How can a binder cover a patch of protein where oily and aromatic side chains lie right beside charged ones? Burying the first kind is usually favorable, while burying the second costs water contacts that something has to replace. The target here is the small ribosomal subunit protein bS6 from a Candidatus Saccharibacteria bacterium, and the binder is a nanobody. Every structure and every effect on binding described here is computed, not measured.

Target sequence: MNKYELAVLYHPDLEVDLDKGEMRVKKIIDDNKGKIVDTDIWGKKKLAYPINKLESAVYVFYTVELNPTVLAKIEATLNITDEVIRYLIVKIDEKEQAKIKELKETAEKKKAQQVTENTQAQEETEE

Starting nanobody: QVQLVESGGGSVQAGGSLRLSCVASGDTFSINVYGWFRQAPGKEREGVAALLPKLGGAYYADSVKGRFTVSLDNAKNTVYLQMNSLKPEDTALYYCAASSSLRAFHLPTEDYDYWGQGTQVTVSA

Predicted structure:
């Protein structure tokens, strides 16, 4: 099981009936023994360019756990799902995320130490 | 390994327009979000607009909604920020940024992996 980000752009008419679209996507994930871990509903937003003559979509971002072997089947099913005008599945690389977090934490510690040293030197000068 | 280079900044009177460009090079296929940020002197860097290059989605901060438009030329790997009806409060150093994470579409600075050098925009009253 790997973690993935799944962005779905639903047909804009689903703004008032989003449960319909989300139930279809949930079924696709569940039928492939996946799990939706998190859902972030952004709502109806403009598109940077028209898609199928549509100028907006309902944006929903999911975090999902999937076996990598089912990705092709899930994508094939999403491609024929009328409620979904576009989607993207991106693997979450937990090792890369942990590495980035470690680098950020080290940088914050260096900044905190530098501020402390500058404060001590400034206090000594003002004495 | 992505490099971002902004251009198109300058000085303009209030009510004017400018178009910023950001040329991406390197591993651009790994980019899933482009963002535009700005930082005025003495203020925190803030998100302005985001674009999903593979999905076509766009997002705007409330302060620029209706005035700014983000777009992409995939053939040139170039992201644009069209800024119309500019106000003095839009004066800032504007940064192009990129991320492989779809969560960066929310414009949190910590989710962006690559940053350009910035281009100055100055709007006079």
């Amino acid at each position: 099981m790997n973690k993935y980000e799944l962005a779905v752009l639903y047909h804009p008419d689903l703004e008032v009936d989003l449960d319909k679209g989300e139930m279809r996507v949930k079924k696709i994930i569940d039928d492939n023994k996946g799990k939706i871990v998190d859902t972030d509903i952004w709502g109806k937003k403009k598109l940077a360019y028209p898609i199928n003559k549509l100028e907006s979509a309902v944006y929903v971002f999911y975090t999902v756990e999937l076996n990598p072997t089912v990705l092709a089947k899930i994508e094939a099913t999403l491609n024929i799902t009328d409620e979904v005008i576009r989607y993207l599945i991106v693997k979450i690389d937990e090792k890369e995320q942990a590495k980035i977090k470690e680098l950020k934490e080290t940088a914050e510690k260096k900044k905190a130490q530098q501020v402390t040293e500058n404060t001590q030197a400034q206090e000594e000068t003002e004495e | 390994q992505v490099q971002l280079v902004e251009s198109g900044g300058g000085s303009v009177q209030a009510g004017g327009s400018l178009r910023l460009s950001c040329v991406a090079s390197g591993d651009t296929f790994s980019i899933n979000v482009y963002g535009w940020f700005r930082q005025a002197p003495g203020k925190e860097r803030e998100g302005v607009a985001a674009l999903l290059p593979k999905l076509g989605g766009a997002y705007y901060a409330d302060s620029v909604k209706g005035r700014f438009t983000v777009s992409l030329d995939n053939a040139k790997n170039t992201v644009y920020l069209q800024m119309n009806s500019l106000k003095p409060e839009d004066t800032a150093l504007y940064y192009c940024a990129a991320s492989s994470s779809l969560r960066a579409f929310h414009l949190p600075t910590e989710d962006y992996d690559y940053w350009g050098q910035g281009t100055q925009v100055t709007v006079s009253a």

Residues are numbered sequentially along each chain, not by an antibody scheme. The site spans a set of strands, a neighboring loop and a helix, and the nanobody meets it mainly with its CDR2 and CDR3 loops. Each variant is made from the running best and compared with it.

What does L102N+F105M+H106F do to CDR3? Binder L102 lies against target E5, F61 and V90, F105 against W42, Y59 and F61, and H106 hydrogen-bonds to D40 and W42. Predicted affinity is much lower, and the start remains the running best. The nanobody adopts a different pose, in which N102 only grazes target E5, M105 meets A7, L9, Y59 and F61, and F106 lands on A48 and Y49. Changing three anchors together probably undoes the original fit, though no single swap can be blamed.

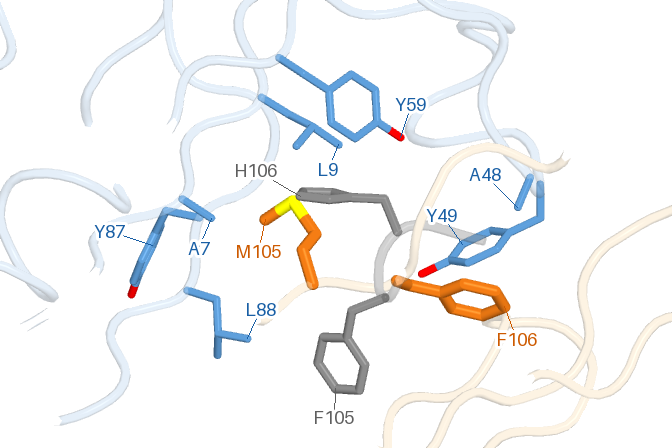
F105M and H106F near target L9, A48, Y49 and Y59, with the earlier binder laid onto the new pose; old side chains are gray, new ones orange and target residues blue. Throughout, dashed lines are the polar contacts of just the one model drawn; some don't hold up in repeat predictions, and the text doesn't count them.

What about L102Y alone, replacing the CDR3 leucine that covers target E5, F61 and V90? The result is a much lower predicted affinity. The tyrosine keeps the backbone hydrogen bond to target E5 and reaches A7 and L88, but binder A58 and R103 lose backbone hydrogen bonds, and binder Y59 leaves target W42. The ring seems too large to fit without displacing other parts of the interface.

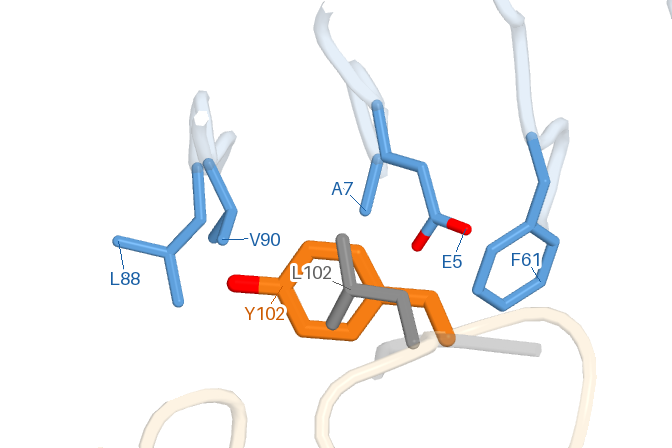
L102Y with target E5, A7, F61, L88 and V90.

Next door, binder R103 forms a salt bridge with target D38, a hydrogen bond to T63 and a backbone hydrogen bond to E5. How does R103K compare? Predicted affinity is about the same, so the arginine stays. Lysine retains only the backbone bond, which suggests that the two side-chain interactions add little overall.

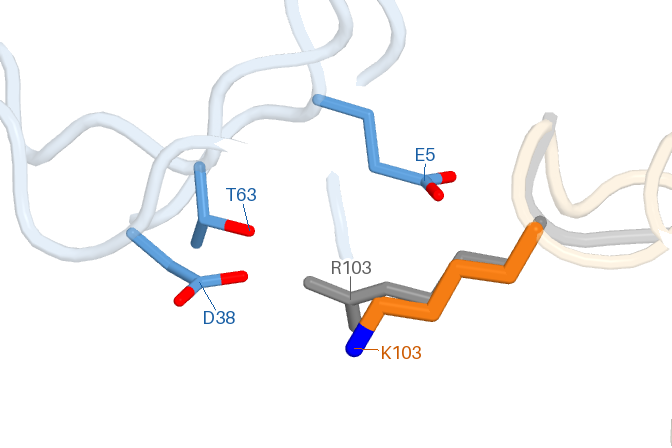
R103K with target E5, D38 and T63.

What follows from N32T+G57E+F105I, one swap in each CDR? Binder N32 brushes target L88 and V90, G57 brushes L47, A48 and Y59, and F105 rests on W42, Y59 and F61. This variant is far lower in predicted affinity. It has no reliable modelled pose, so its contacts are unknown. Losing an aromatic ring or putting a charge where glycine sat could each be costly.

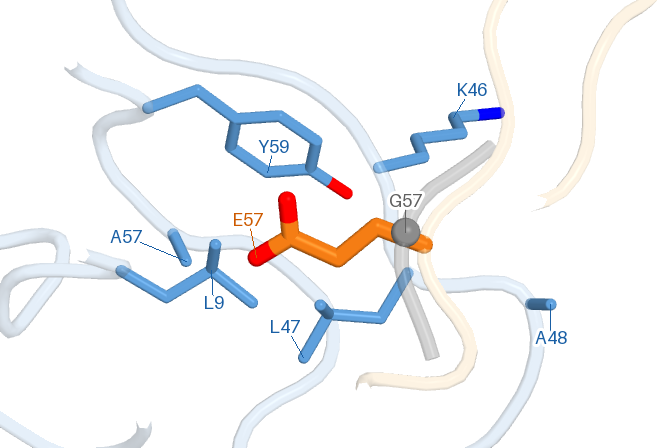
G57E near target L47, A48 and Y59, with the variant laid onto the earlier design's pose.

In CDR2, binder L51 makes only glancing contact with target A48. What is the effect of L51Y? Predicted affinity is higher, and this variant becomes the running best. The tyrosine settles against target A48, although binder L55 loses contact with target L9. The longer, flat side chain probably closes a gap beside the target loop.

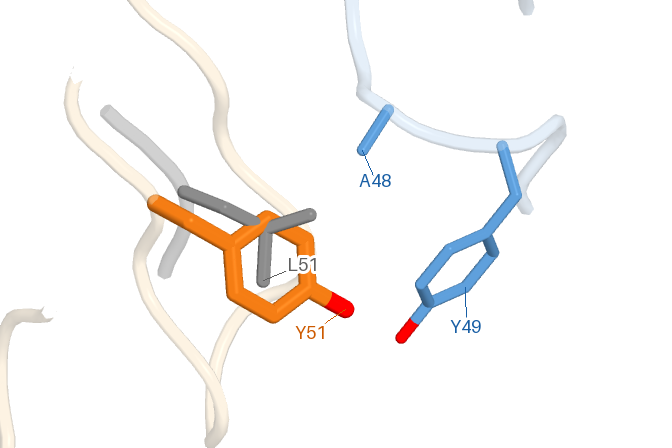
L51Y with target A48 and Y49.

At the far end of CDR3, binder D113 touches I100 on the target helix and forms a salt bridge with K104. How does D113A fare? Predicted affinity comes out lower, and the swap is set aside. Alanine contacts target E96 and I100, and binder S99 and S100 gain hydrogen bonds to E96, but the salt bridge goes, as does the backbone bond from binder A58 to target Y59. In this setting the losses apparently outweigh the gains.

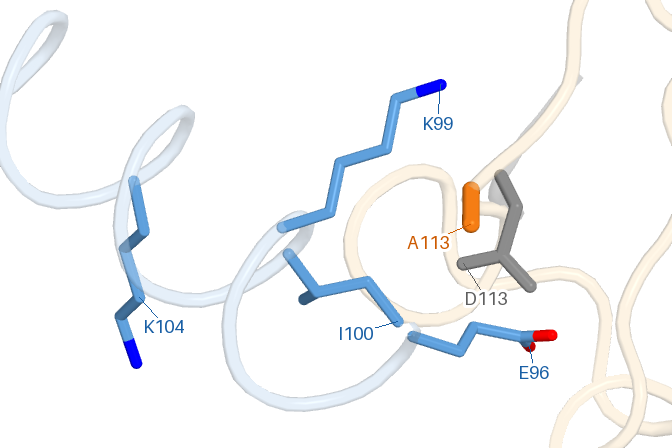
D113A with target E96, K99, I100 and K104.

Nearby, binder D111 in CDR3 just reaches target K104. Does D111N, which removes its charge, matter? Predicted affinity is essentially unchanged, and the running best stands. The asparagine makes the same faint contact, so this position probably contributes little.

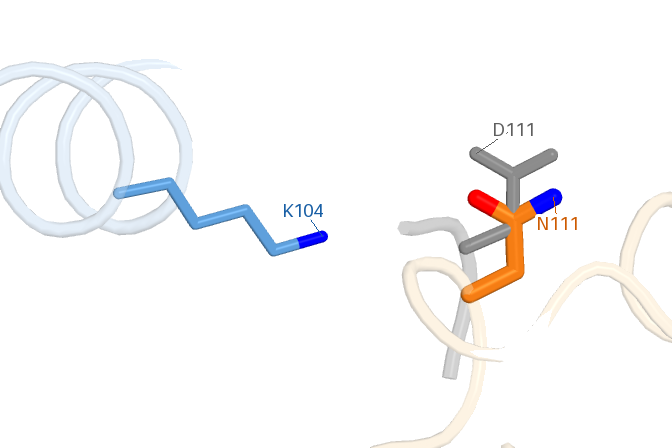
D111N with target K104.

What comes of Y51Q+G56M+D113N? In CDR2, Y51 rests on target A48 and G56 forms a backbone-to-backbone hydrogen bond with it, while D113 in CDR3 contacts target I100 and K104. The trio gives a far lower predicted affinity. Binder Q51 finds no lasting contact and N113 loses the salt bridge. M56 keeps its backbone bond and reaches target Y49, but binder L55 and A58 lose their backbone bonds to target R86 and Y59. Several of these changes may share the cost.

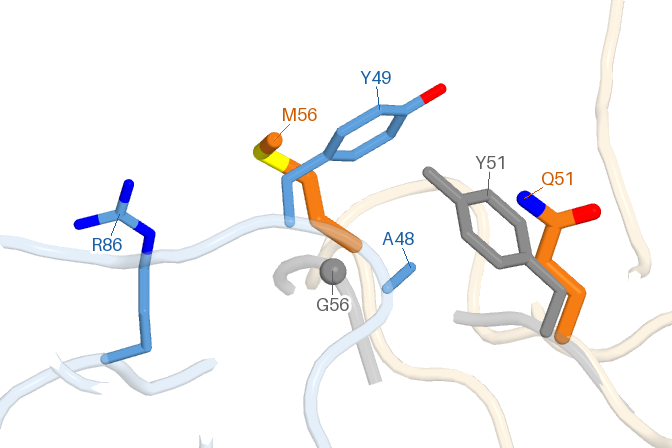
G56M and Y51Q with target A48, Y49 and R86.

Binder L55 in CDR2 lies on target R86, Y87 and L88, with a backbone hydrogen bond to R86. G57 skims target A48 and Y59, and S101 in CDR3 hydrogen-bonds to E5. What happens with L55Y+G57A+S101V? Predicted affinity ends up much lower, and no dependable pose emerges. Valine has no hydroxyl to offer target E5, and the larger CDR2 side chains may crowd the surface, but these effects cannot be separated.

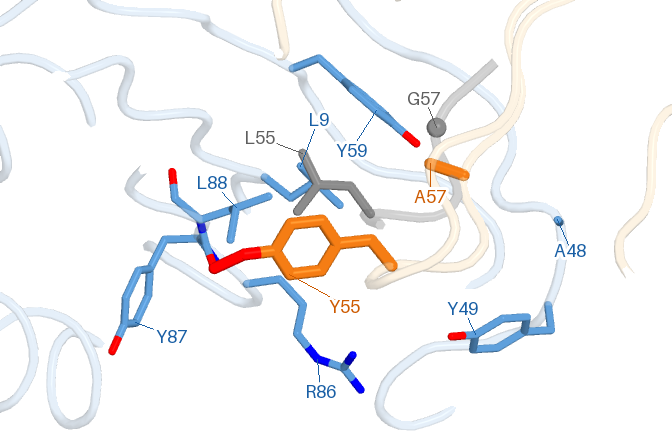
L55Y and G57A with target L9, A48, Y59, R86, Y87 and L88.

How does G56I perform, replacing the CDR2 glycine whose backbone pairs with target A48? It is far lower in predicted affinity. Isoleucine keeps that bond and contacts target A48, Y49 and I51, and a few contacts appear elsewhere. However, binder Y51 comes off target A48, and binder L55 and A58 lose backbone bonds. A bulky, branched side chain probably needs more room than this spot offers.

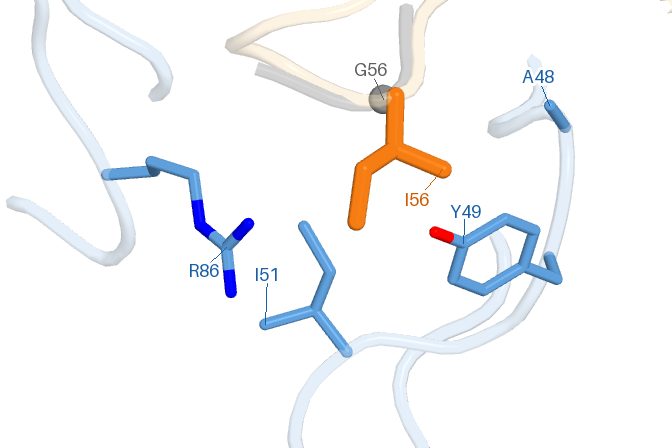
G56I with target A48, Y49, I51 and R86.

What does N32Y do in CDR1, where the asparagine hardly reaches target L88 and V90? Predicted affinity is lower. The tyrosine does lie against both residues, and binder R103 gains a salt bridge with target E5, but binder L55 and A58 lose their backbone bonds to target R86 and Y59. The added bulk may unsettle CDR2 by more than the new contacts are worth.

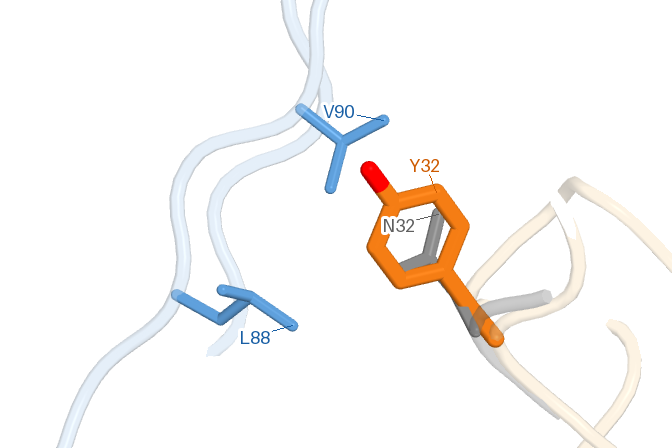
N32Y with target L88 and V90.

Where does L55H+S101G+F105M lead? It replaces the CDR2 leucine on target R86, Y87 and L88, the CDR3 serine bonded to E5, and the CDR3 phenylalanine on W42, Y59 and F61. Predicted affinity is much lower, and the nanobody cannot be placed with confidence. Weakening both loops at once plausibly leaves too little to fix its position.

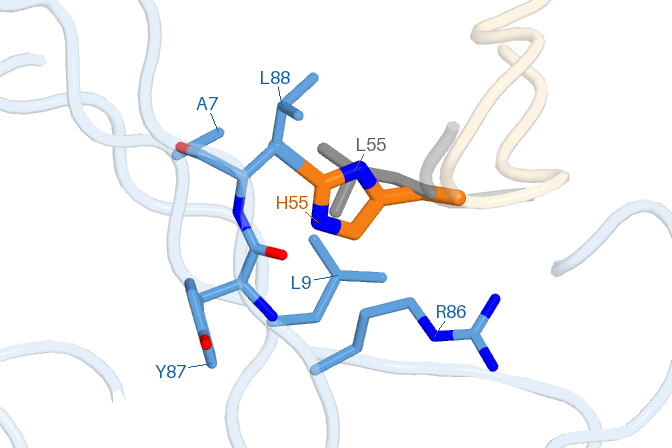
L55H with target A7, L9, R86, Y87 and L88.

In the running best, R103 of CDR3 has a backbone hydrogen bond to target E5 and a salt bridge with D38. What does R103I bring? A lower predicted affinity is the result. Only the backbone bond remains, but that was also true of lysine, so the contacts do not explain the difference. Isoleucine branches close to the backbone, which may suit this loop poorly.

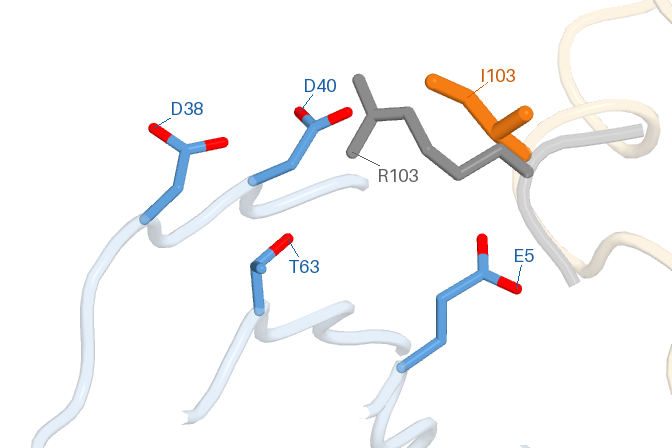
R103I with target E5, D38, D40 and T63.

How does L55S+L102K+D111M turn out? Binder L55 covers target R86, Y87 and L88, L102 covers E5, F61 and V90, and D111 is loosely near K104. Predicted affinity is far lower, with no trustworthy pose to inspect. Trading two interface leucines for a small polar residue and a charged one is a likely cause, although neither swap is tested alone.

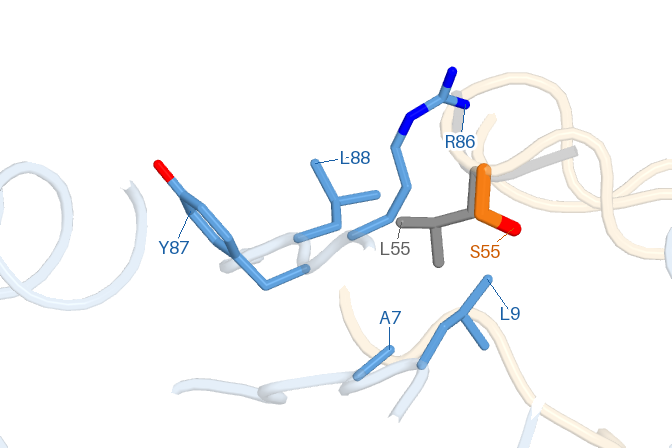
L55S near target L9, R86, Y87 and L88, with the variant laid onto the earlier design's pose.

H106 in CDR3 hydrogen-bonds to target D40 and W42 and leans on the W42 ring. What changes with H106K? Predicted affinity stays about level, and histidine is retained. Lysine forms a salt bridge with target D40 and still lies on W42, while binder R103 loses its bridge to D38. One set of polar interactions appears to be traded for another of similar value.

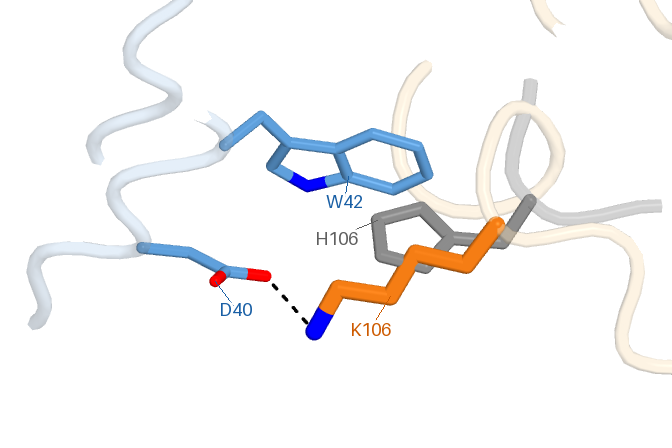
H106K with target D40 and W42.

What does G56A do at the CDR2 glycine that bonds to the backbone of target A48? Predicted affinity is higher, making this the running best, with L51Y still in place. Alanine keeps the bond, contacts target L47, Y49 and I51, and adds a backbone hydrogen bond to target Y59. Binder L55 and A58 lose their backbone bonds, but P53 and K54 form new ones to target Y49 and R86, and L52 reaches F61. A methyl group seems small enough to let CDR2 reseat snugly where isoleucine could not.

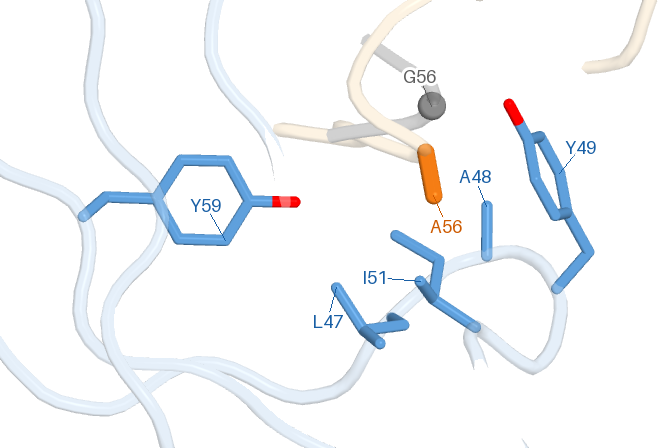
G56A with target L47, A48, Y49, I51 and Y59.

In this design's CDR3, R103 has both a backbone bond and a salt bridge to target E5, F105 sits on W42 and F61, and D113 only brushes I100. What is the effect of R103L+F105Y+D113A? Predicted affinity is higher, and all three swaps are kept. Binder L103 gives up target E5 to lie against D40 and F61. Y105 keeps the aromatic contacts and hydrogen-bonds to D40, while A113 meets E96, K99 and I100. D113A lowered predicted affinity on its own earlier, but here the aspartate has no salt bridge left to lose, which may make the swap cheaper. The gain cannot be assigned to any one of the three.

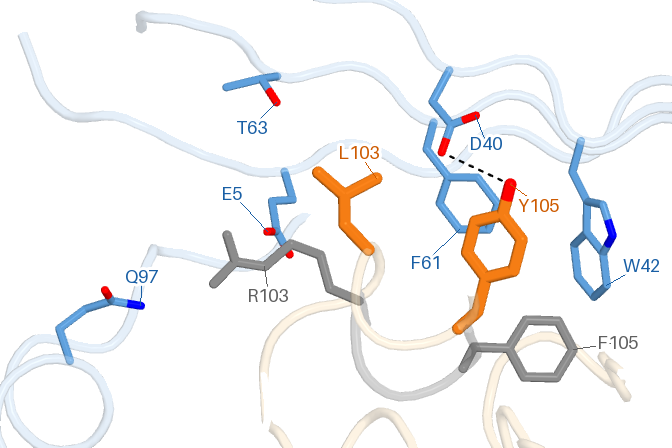
R103L and F105Y with target E5, D40, W42, F61 and T63.

That variant is the best design overall. It carries L51Y+G56A+R103L+F105Y+D113A, its interface is modelled with confidence, and its predicted affinity is much higher than that of the start.

Final nanobody: QVQLVESGGGSVQAGGSLRLSCVASGDTFSINVYGWFRQAPGKEREGVAAYLPKLAGAYYADSVKGRFTVSLDNAKNTVYLQMNSLKPEDTALYYCAASSSLLAYHLPTEDYAYWGQGTQVTVSA

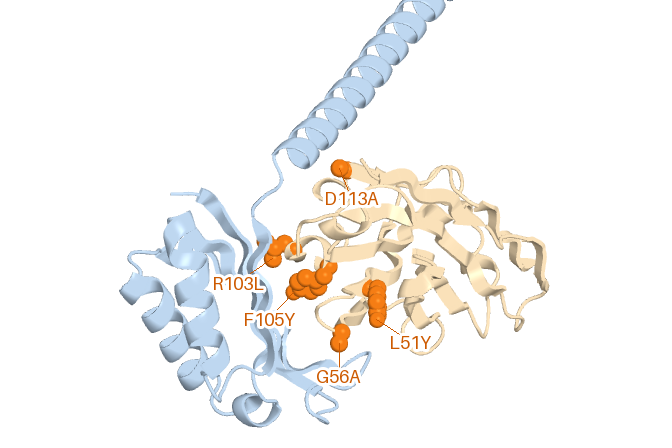
The final complex, with the target pale blue, the binder pale orange and the side chains that differ from the start as orange spheres.

What, then, does this target want from a binder? The predictions favor leucines at binder positions 55 and 102, covering the strand surface around target A7, L9, F61, L88 and V90, and an aromatic ring at 105 against W42 and F61. Tyrosine is unfavorable at 102, while the evidence for 55 and 105 comes from contacts and combined swaps. Beside the target loop, they favor tyrosine at binder 51 and alanine at 56, with the CDR2 backbone hydrogen-bonded to target A48, Y49, Y59 and R86.

The target's acidic residues are met by hydrogen-bond donors: binder S101 for E5, Y105 and H106 for D40, and S99 and S100 for E96. Lysine serves about as well as histidine at binder 106. Leucine at 103 and alanine at 113 are supported only in combination with Y105. The predictions argue against bulk at binder 32 and 56, isoleucine at 103, and replacing several anchoring side chains at once. A swap that adds contacts of its own can still lower predicted affinity when its neighbors lose theirs.